Mutating a minibinder against a bacterial DUF4325 protein

The target is a bacterial DUF4325 domain-containing protein.

Target sequence: MLIKVKSLVGTSVSSRKDGRKLRRKILDTLANSQESVIVDFGGMEIASVSFLDEGIALLLEDITIEEMGKKVKVINIDELDRKLLNFITLSRKKERDTLQQGE

Starting binder sequence: SLKILYDVIEFAIAAFKNVAKEEGIQEAKDIAEKLDKKFKGIAADDKEGTMALRDEVIASLKKFLKNNPNIDDDHRSDLKFYLDSLQ

Predicted starting complex, target first:
């Protein structure tokens, strides 16, 4: 299943509101299919923690990082944004692991 | 790690560029240009250069956030995230 982010939220995004639209679409697609979802950032300039965190990294509230790696494929994202997404995702995983260990 | 620190500096500079472009704040543009010039002068394996620039980015983030309390909530949250990540 392909999600064209530009078609969903537009070309210039820096908001959590737009990130929530993306995350809901991903979760709805995963709930309705056993297939992986492809998230296509073609034509986008992002470099926003708020958008990437709300749209992608917060999936870790609902799925594991292993499931994310298997089921959510990000394509056509520039190198800086991919590094940023990885950094945010790992930061959220570390935070969750710390809270779980503390309980 | 040194590589992670180098990347976070780059993210922070991009965030200042975004604030400058989207909110039209000259201070953000001046910070972005100054830091970007210095960033391009260091390599990812240059520990001393990276640590010195980290200190400058932290100072710039603190100063900017103090001077500009009314910027967009998402931009402010992004800048605070980088400040926390660098400290």
């Amino acid at each position: 299943m392909l999600i064209k982010v530009k078609s969903l939220v537009g070309t210039s995004v820096s908001s959590r509101k737009d990130g929530r639209k993306l995350r809901r679409k991903i979760l709805d697609t995963l709930a309705n299919s056993q297939e992986s979802v492809i998230v296509d950032f073609g034509g986008m300039e992002i470099a926003s923690v708020s958008f990437l965190d709300e749209g992608i990294a917060l999936l870790l509230e609902d799925i594991t990082i292993e499931e994310m790696g298997k089921k959510v494929k990000v394509i056509n994202i520039d190198e800086l944004d991919r590094k940023l997404l990885n950094f945010i995702t790992l930061s959220r995983k570390k935070e969750r692991d710390t809270l779980q260990q503390g309980e | 790690s040194l590589k992670i620190l180098y990347d976070v500096i780059e993210f922070a500079i991009a965030a200042f560029k975004n604030v400058a472009k989207e909110e039209g704040i000259q201070e953000a543009k001046d910070i972005a240009e100054k830091l970007d010039k210095k960033f391009k002068g260091i390599a990812a394996d240059d520990k001393e250069g990276t640590m010195a620039l980290r200190d400058e980015v932290i100072a710039s983030l603190k100063k900017f956030l103090k001077n500009n309390p009314n910027i967009d909530d998402d931009h402010r949250s992004d800048l605070k995230f980088y400040l926390d990540s660098l400290q």

All structures here are computed, so every effect on binding is a prediction rather than a measurement.

Trial 1. Q: If you try G49K in the binder, what outcome for binding do you anticipate? A: Essentially no predicted change. Position 49, in the binder's third helix, makes no lasting contact with the target as either glycine or lysine. Elsewhere, binder Glu10 gains a salt bridge to target Lys83 and binder Asp74 settles against target Arg16, without evident benefit. The starting design remains the template, the best design so far, on which each new mutation is made.

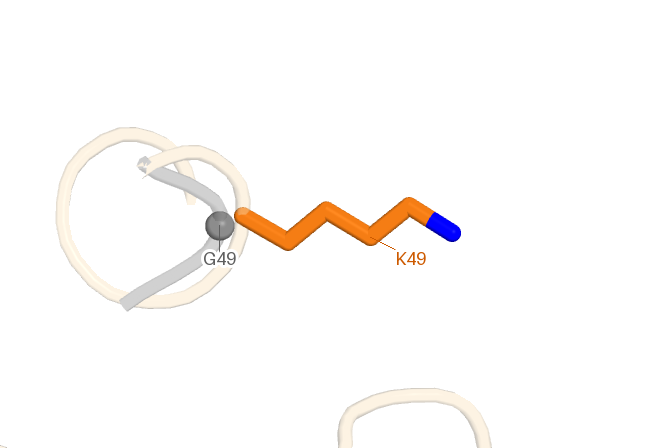
G49K, with the old side chain in gray and the new in orange; target residues are blue in close-ups, but none is near enough to appear here. Only one of the repeated predictions is pictured each time, with dashes for its possible hydrogen bonds; the text counts only contacts that most of the models share.

Trial 2. Q: How does F81L change binding to the target? A: It is predicted to erode binding severely. Phe81, in the binder's fourth helix, rests against target Val49 and Phe87. With leucine, the binder cannot be placed reliably on the target, so there are no new contacts to compare. Leucine is also hydrophobic, which suggests that the ring's size or flat shape matters. Phe81 stays.

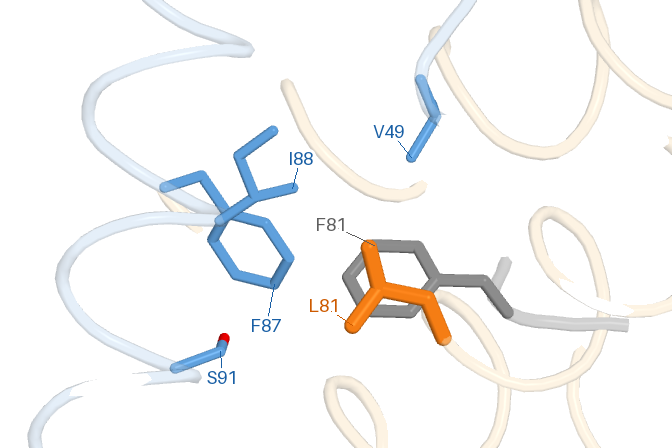
F81L, shown with target Val49, Phe87, Ile88 and Ser91.

Trial 3. Q: What's the binding verdict on A15G? A: Favorable: stronger predicted binding. Neither alanine nor glycine at this first-helix position keeps contact with the target. Binder Asp7 now leans on target Lys83 and binder Glu10 forms a salt bridge to it, while binder Tyr82 leaves target Leu84. That salt bridge brings no gain in trial 1, so the contacts do not clearly explain the result. A15G joins the template.

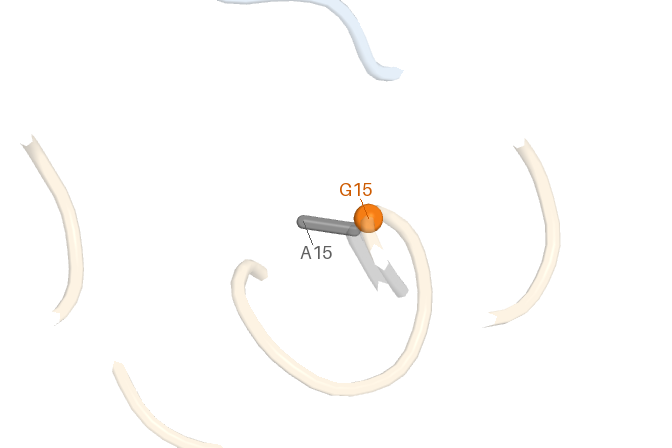
A15G, with no target residue close enough to draw.

Trial 4. Q: Suppose G49K is introduced into this new template. What happens to binding? A: Little change is expected. Position 49 again stays out of the interface. Binder His75 meets target Ser14, while binder Ile4 loses target Phe87 and the newly gained contacts with target Lys83 disappear. Such peripheral contacts can apparently shift at little cost. The template keeps Gly49.

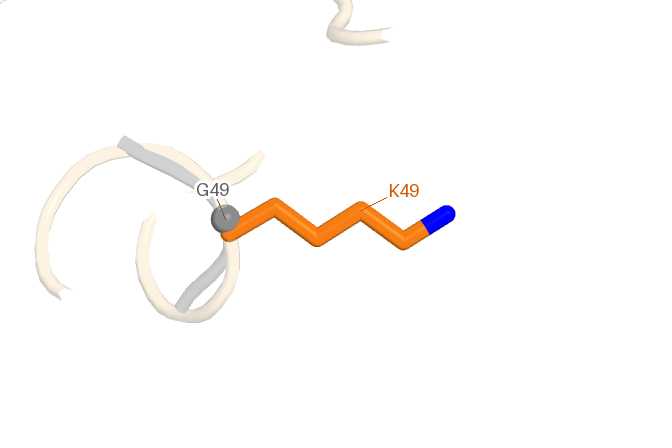
G49K in the A15G design, with no target residue near enough to show.

Trial 5. Q: If you try F81I, what outcome do you anticipate? A: A decline in predicted binding. Isoleucine retains the contact with target Val49 but loses the one with target Phe87, which also parts from binder Ile4 and Ser85. Together with the leucine result, this suggests that a smaller, branched side chain cannot span the hydrophobic patch as the ring does. Phe81 stays.

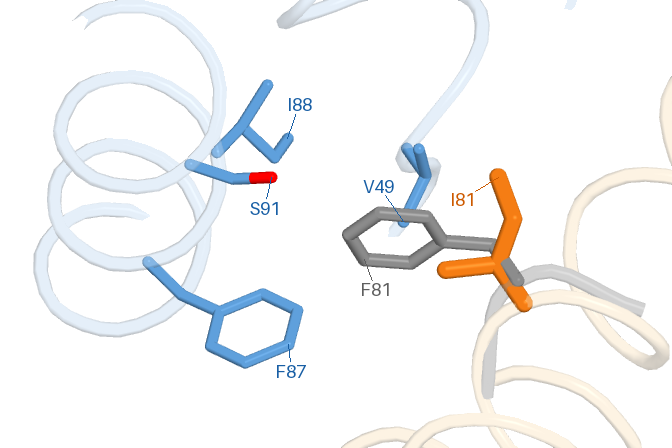
F81I beside target Val49, Phe87, Ile88 and Ser91.

Trial 6. Q: Briefly, how does D78E change binding? A: It sharply erodes predicted binding. Asp78, in the binder's fourth helix, nestles against target Ser48 and Val49 and hydrogen bonds to Ser48 and Ser50, including the Ser50 backbone. Glutamate keeps only the Val49 contact. The charge is the same, so the likely problem is length: an extra methylene would push the carboxylate out of line with its partners. The template keeps Asp78.

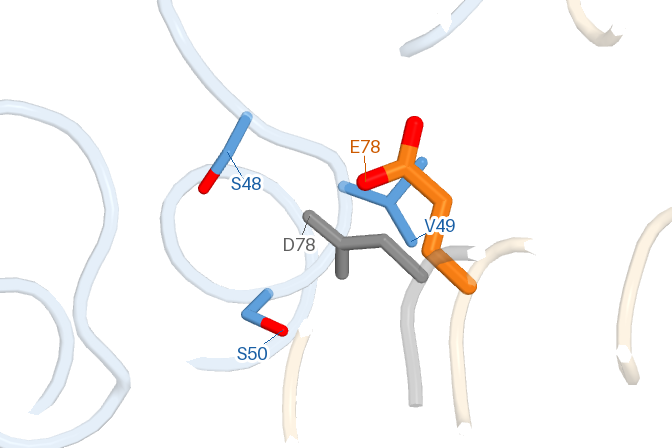
D78E, shown with target Ser48, Val49 and Ser50.

Trial 7. Q: What's the binding verdict on F11Y? A: Unfavorable: weaker predicted binding. Phe11, in the binder's first helix, sits among target Leu80, Lys83, Leu84 and Phe87. Tyrosine keeps these neighbors and adds a hydrogen bond to the Lys83 backbone, while binder Ile4 loses target Phe87. The new bond may not repay the cost of taking a hydroxyl out of water and fitting it into a largely nonpolar site. The mutation is dropped.

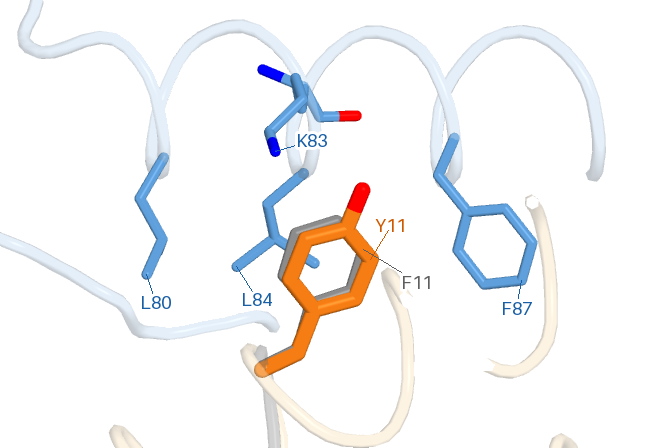
F11Y among target Leu80, Lys83, Leu84 and Phe87.

Trial 8. Q: Suppose D74K is introduced. What happens to binding? A: It is expected to weaken greatly. Asp74, in the binder's fourth helix, lies against target Ser15, Arg16 and Ser50. Its side chain hydrogen bonds to the Arg16 backbone, and its own backbone bonds to Ser50. Lysine loses these bonds and only grazes target Val13, Ser15, Ser48 and Ser50. A long, positive side chain that cannot accept a backbone amide's hydrogen probably suits this spot poorly. Asp74 stays.

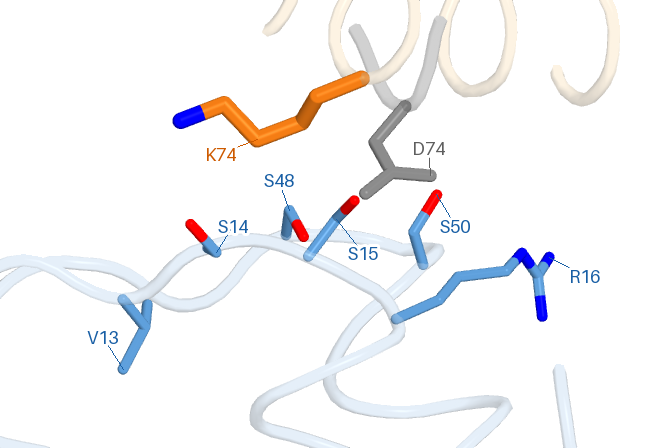
D74K near target Val13, Ser14, Ser15, Arg16, Ser48 and Ser50.

Trial 9. Q: If you try F11T, what outcome do you anticipate? A: A large decline in predicted binding. Phenylalanine reaches target Leu80, Lys83, Leu84 and Phe87, whereas the threonine variant yields no trustworthy bound arrangement. Threonine is short, partly polar and less comfortable in helices, so it plausibly leaves this hydrophobic surface uncovered. The template keeps Phe11.

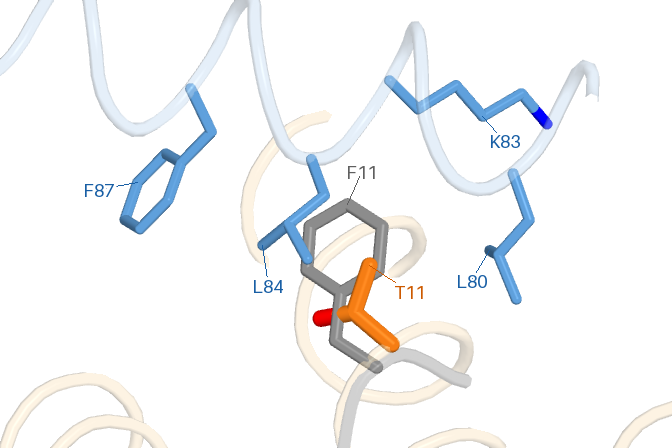
F11T, shown with target Leu80, Lys83, Leu84 and Phe87.

Trial 10. Q: How does D74W change binding? A: It erodes modeled binding badly. Tryptophan lies against target Ser14 and Ser15 but lacks aspartate's hydrogen bonds to target Arg16 and Ser50. Binder Asn18 also loses its bond to the backbone of target Ile46, and binder Glu22 its bond to target Ser14. The bulky ring seems to disturb a polar network that it cannot replace. Asp74 stays.

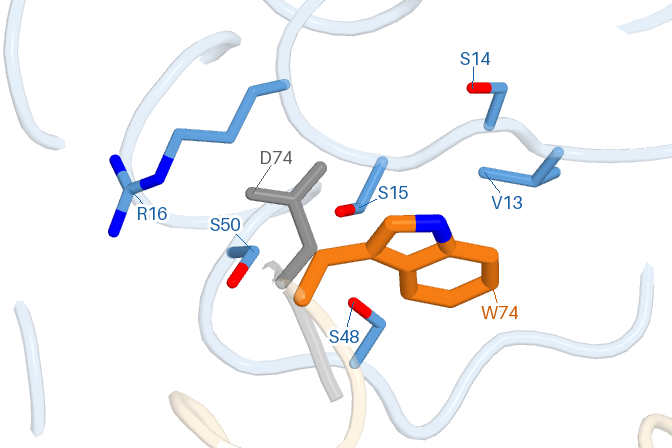
D74W beside target Val13, Ser14, Ser15, Arg16, Ser48 and Ser50.

Trial 11. Q: What's the binding verdict on F11M? A: Indifferent: no real change is predicted. Methionine holds on to target Lys83 and Leu84 but gives up Leu80 and Phe87. Binder Tyr82 regains target Leu84, while binder Glu10 loses its salt bridge and binder Asn18 its bonds to the target backbone. Set beside tyrosine and threonine, this suggests that position 11 needs nonpolar bulk more than an aromatic ring. The template is unchanged.

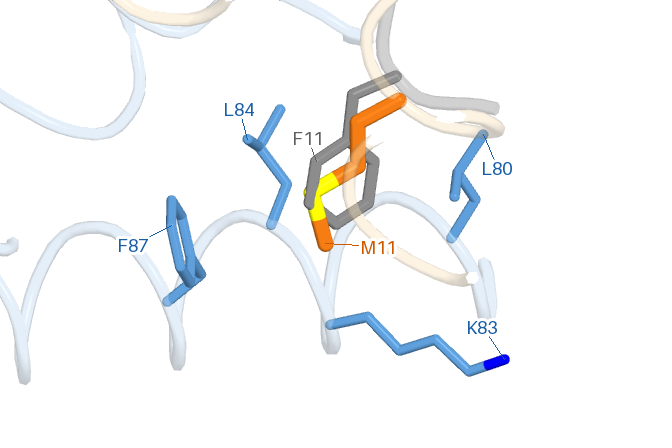
F11M among target Leu80, Lys83, Leu84 and Phe87.

Trial 12. Q: Suppose N70D is introduced. What happens to binding? A: The prediction is for little change at all. Position 70 lies in a binder loop, where neither asparagine nor aspartate engages the target consistently, and no other contacts shift. An added negative charge appears harmless here, but it is not carried forward.

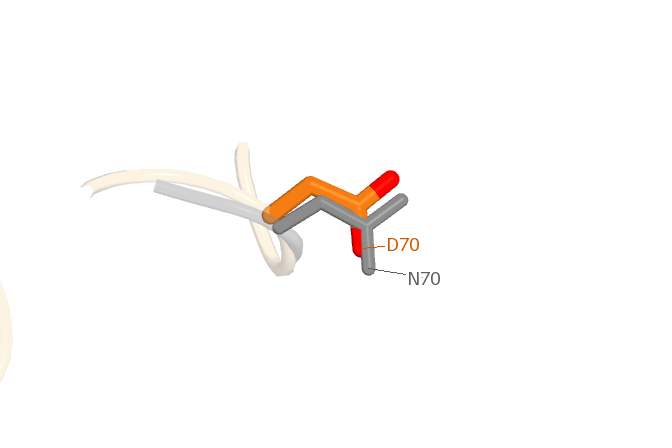
N70D, with no target residue close enough to draw.

Trial 13. Q: If you try D74P, what outcome do you anticipate? A: A decline in computed binding. Proline only brushes target Ser14, Ser15 and Ser50, and the hydrogen bonds to target Arg16 and Ser50 are gone. It costs less than lysine or tryptophan, perhaps because it is compact. Each of these replacements loses aspartate's hydrogen bonds, a likely common cause of the declines. The template keeps Asp74.

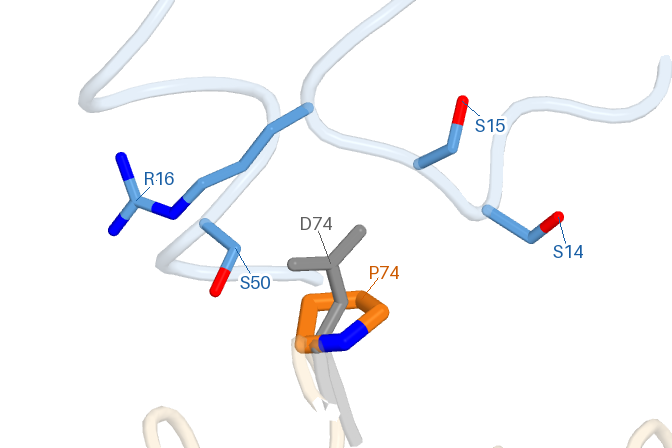
D74P near target Ser14, Ser15, Arg16 and Ser50.

Trial 14. Q: Briefly, how does V8Y change binding? A: It erodes predicted binding. Val8, in the binder's first helix, touches target Phe87, and so does tyrosine. However, binder Ser85 loses its contact with that ring, and binder Glu10 its salt bridge to target Lys83. The larger side chain finds no new partner and may crowd the fit around target Phe87. Val8 stays.

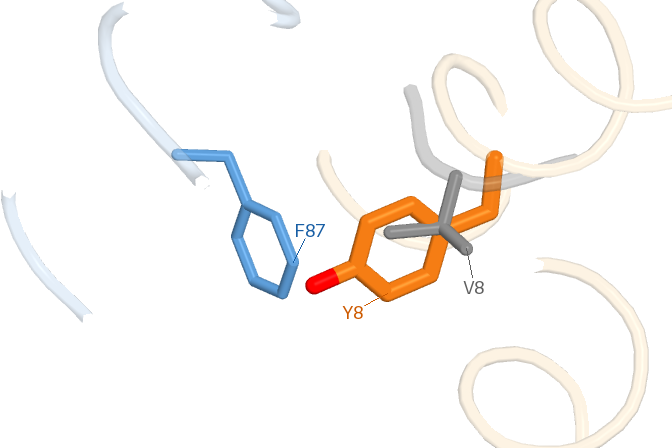
V8Y, shown with target Phe87.

Trial 15. Q: What's the binding verdict on E10V? A: Indifferent: predicted binding is about the same. Glu10, in the binder's first helix, rests on target Leu80 and pairs with target Lys83. Valine preserves the Leu80 contact but cannot form the salt bridge. That pairing seems dispensable, as often happens when water competes for surface charges. The template keeps Glu10.

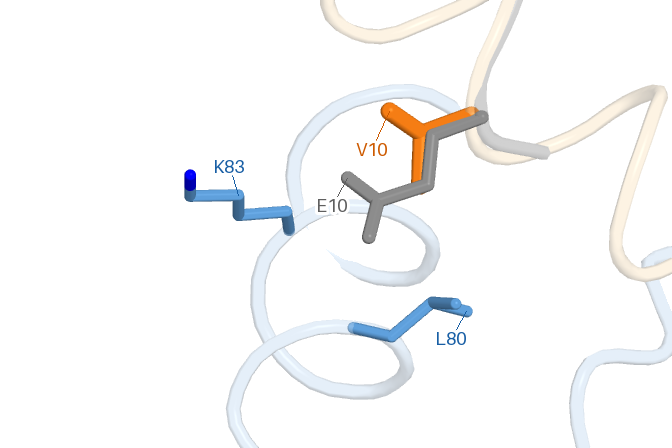
E10V beside target Leu80 and Lys83.

Trial 16. Q: Suppose E22N is introduced. What happens to binding? A: It is predicted to improve. Glu22, in the binder's first helix, hydrogen bonds to target Ser14, whereas asparagine bonds to nearby Ser12. Binder Asp78 gains close contact with target Ser50, although binder Ile4 leaves target Phe87 and binder Asn18 loses its bonds to the backbone of target Ile46 and Ala47. The shorter, neutral amide may fit the serine-rich loop better, but these mixed changes leave the cause uncertain. E22N joins the template.

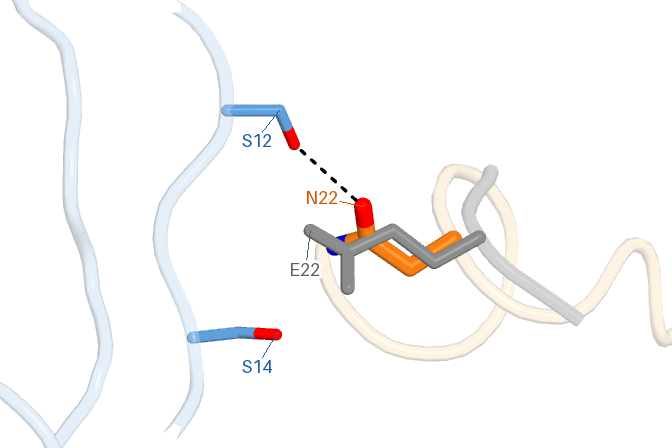
E22N, shown with target Ser12 and Ser14.

The best design overall carries A15G and E22N. It is predicted to bind better than the starting design, and its interface is modeled with confidence.

Final binder sequence: SLKILYDVIEFAIAGFKNVAKNEGIQEAKDIAEKLDKKFKGIAADDKEGTMALRDEVIASLKKFLKNNPNIDDDHRSDLKFYLDSLQ

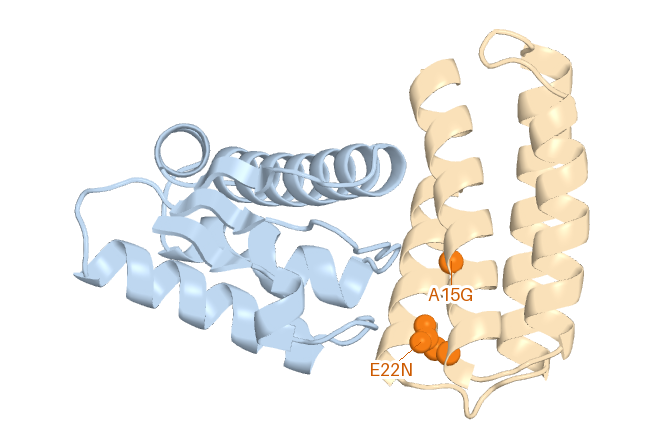
The final complex, with the target in pale blue, the binder in pale orange and the changes from the start, A15G and E22N, as orange spheres.

So what does this target want from a binder? The predictions favor nonpolar cover for target Val49 and the helical face bearing Leu80, Leu84, Phe87 and Ile88. At binder position 81, phenylalanine fares better than isoleucine and far better than leucine. Position 11 favors a large nonpolar side chain, either phenylalanine or methionine, and position 8 prefers compact valine to tyrosine.

They also favor short, well-placed hydrogen-bonding groups. Binder Asp74 engages the backbone of target Arg16, and binder Asp78 the backbone of target Val49 and Ser50. Binder Asn22 reaches target Ser12, while binder His75 bonds to target Ser14 in the final model. Glycine is favored at binder position 15, for reasons the contacts leave open, and the mutations tried at positions 10, 49 and 70 matter little.

To preserve predicted binding, avoid trading the binder's Phe81 for a branched side chain, putting tyrosine or threonine at position 11, enlarging Val8 to tyrosine, replacing Asp74 with lysine, tryptophan or proline, or lengthening Asp78 even by a single carbon.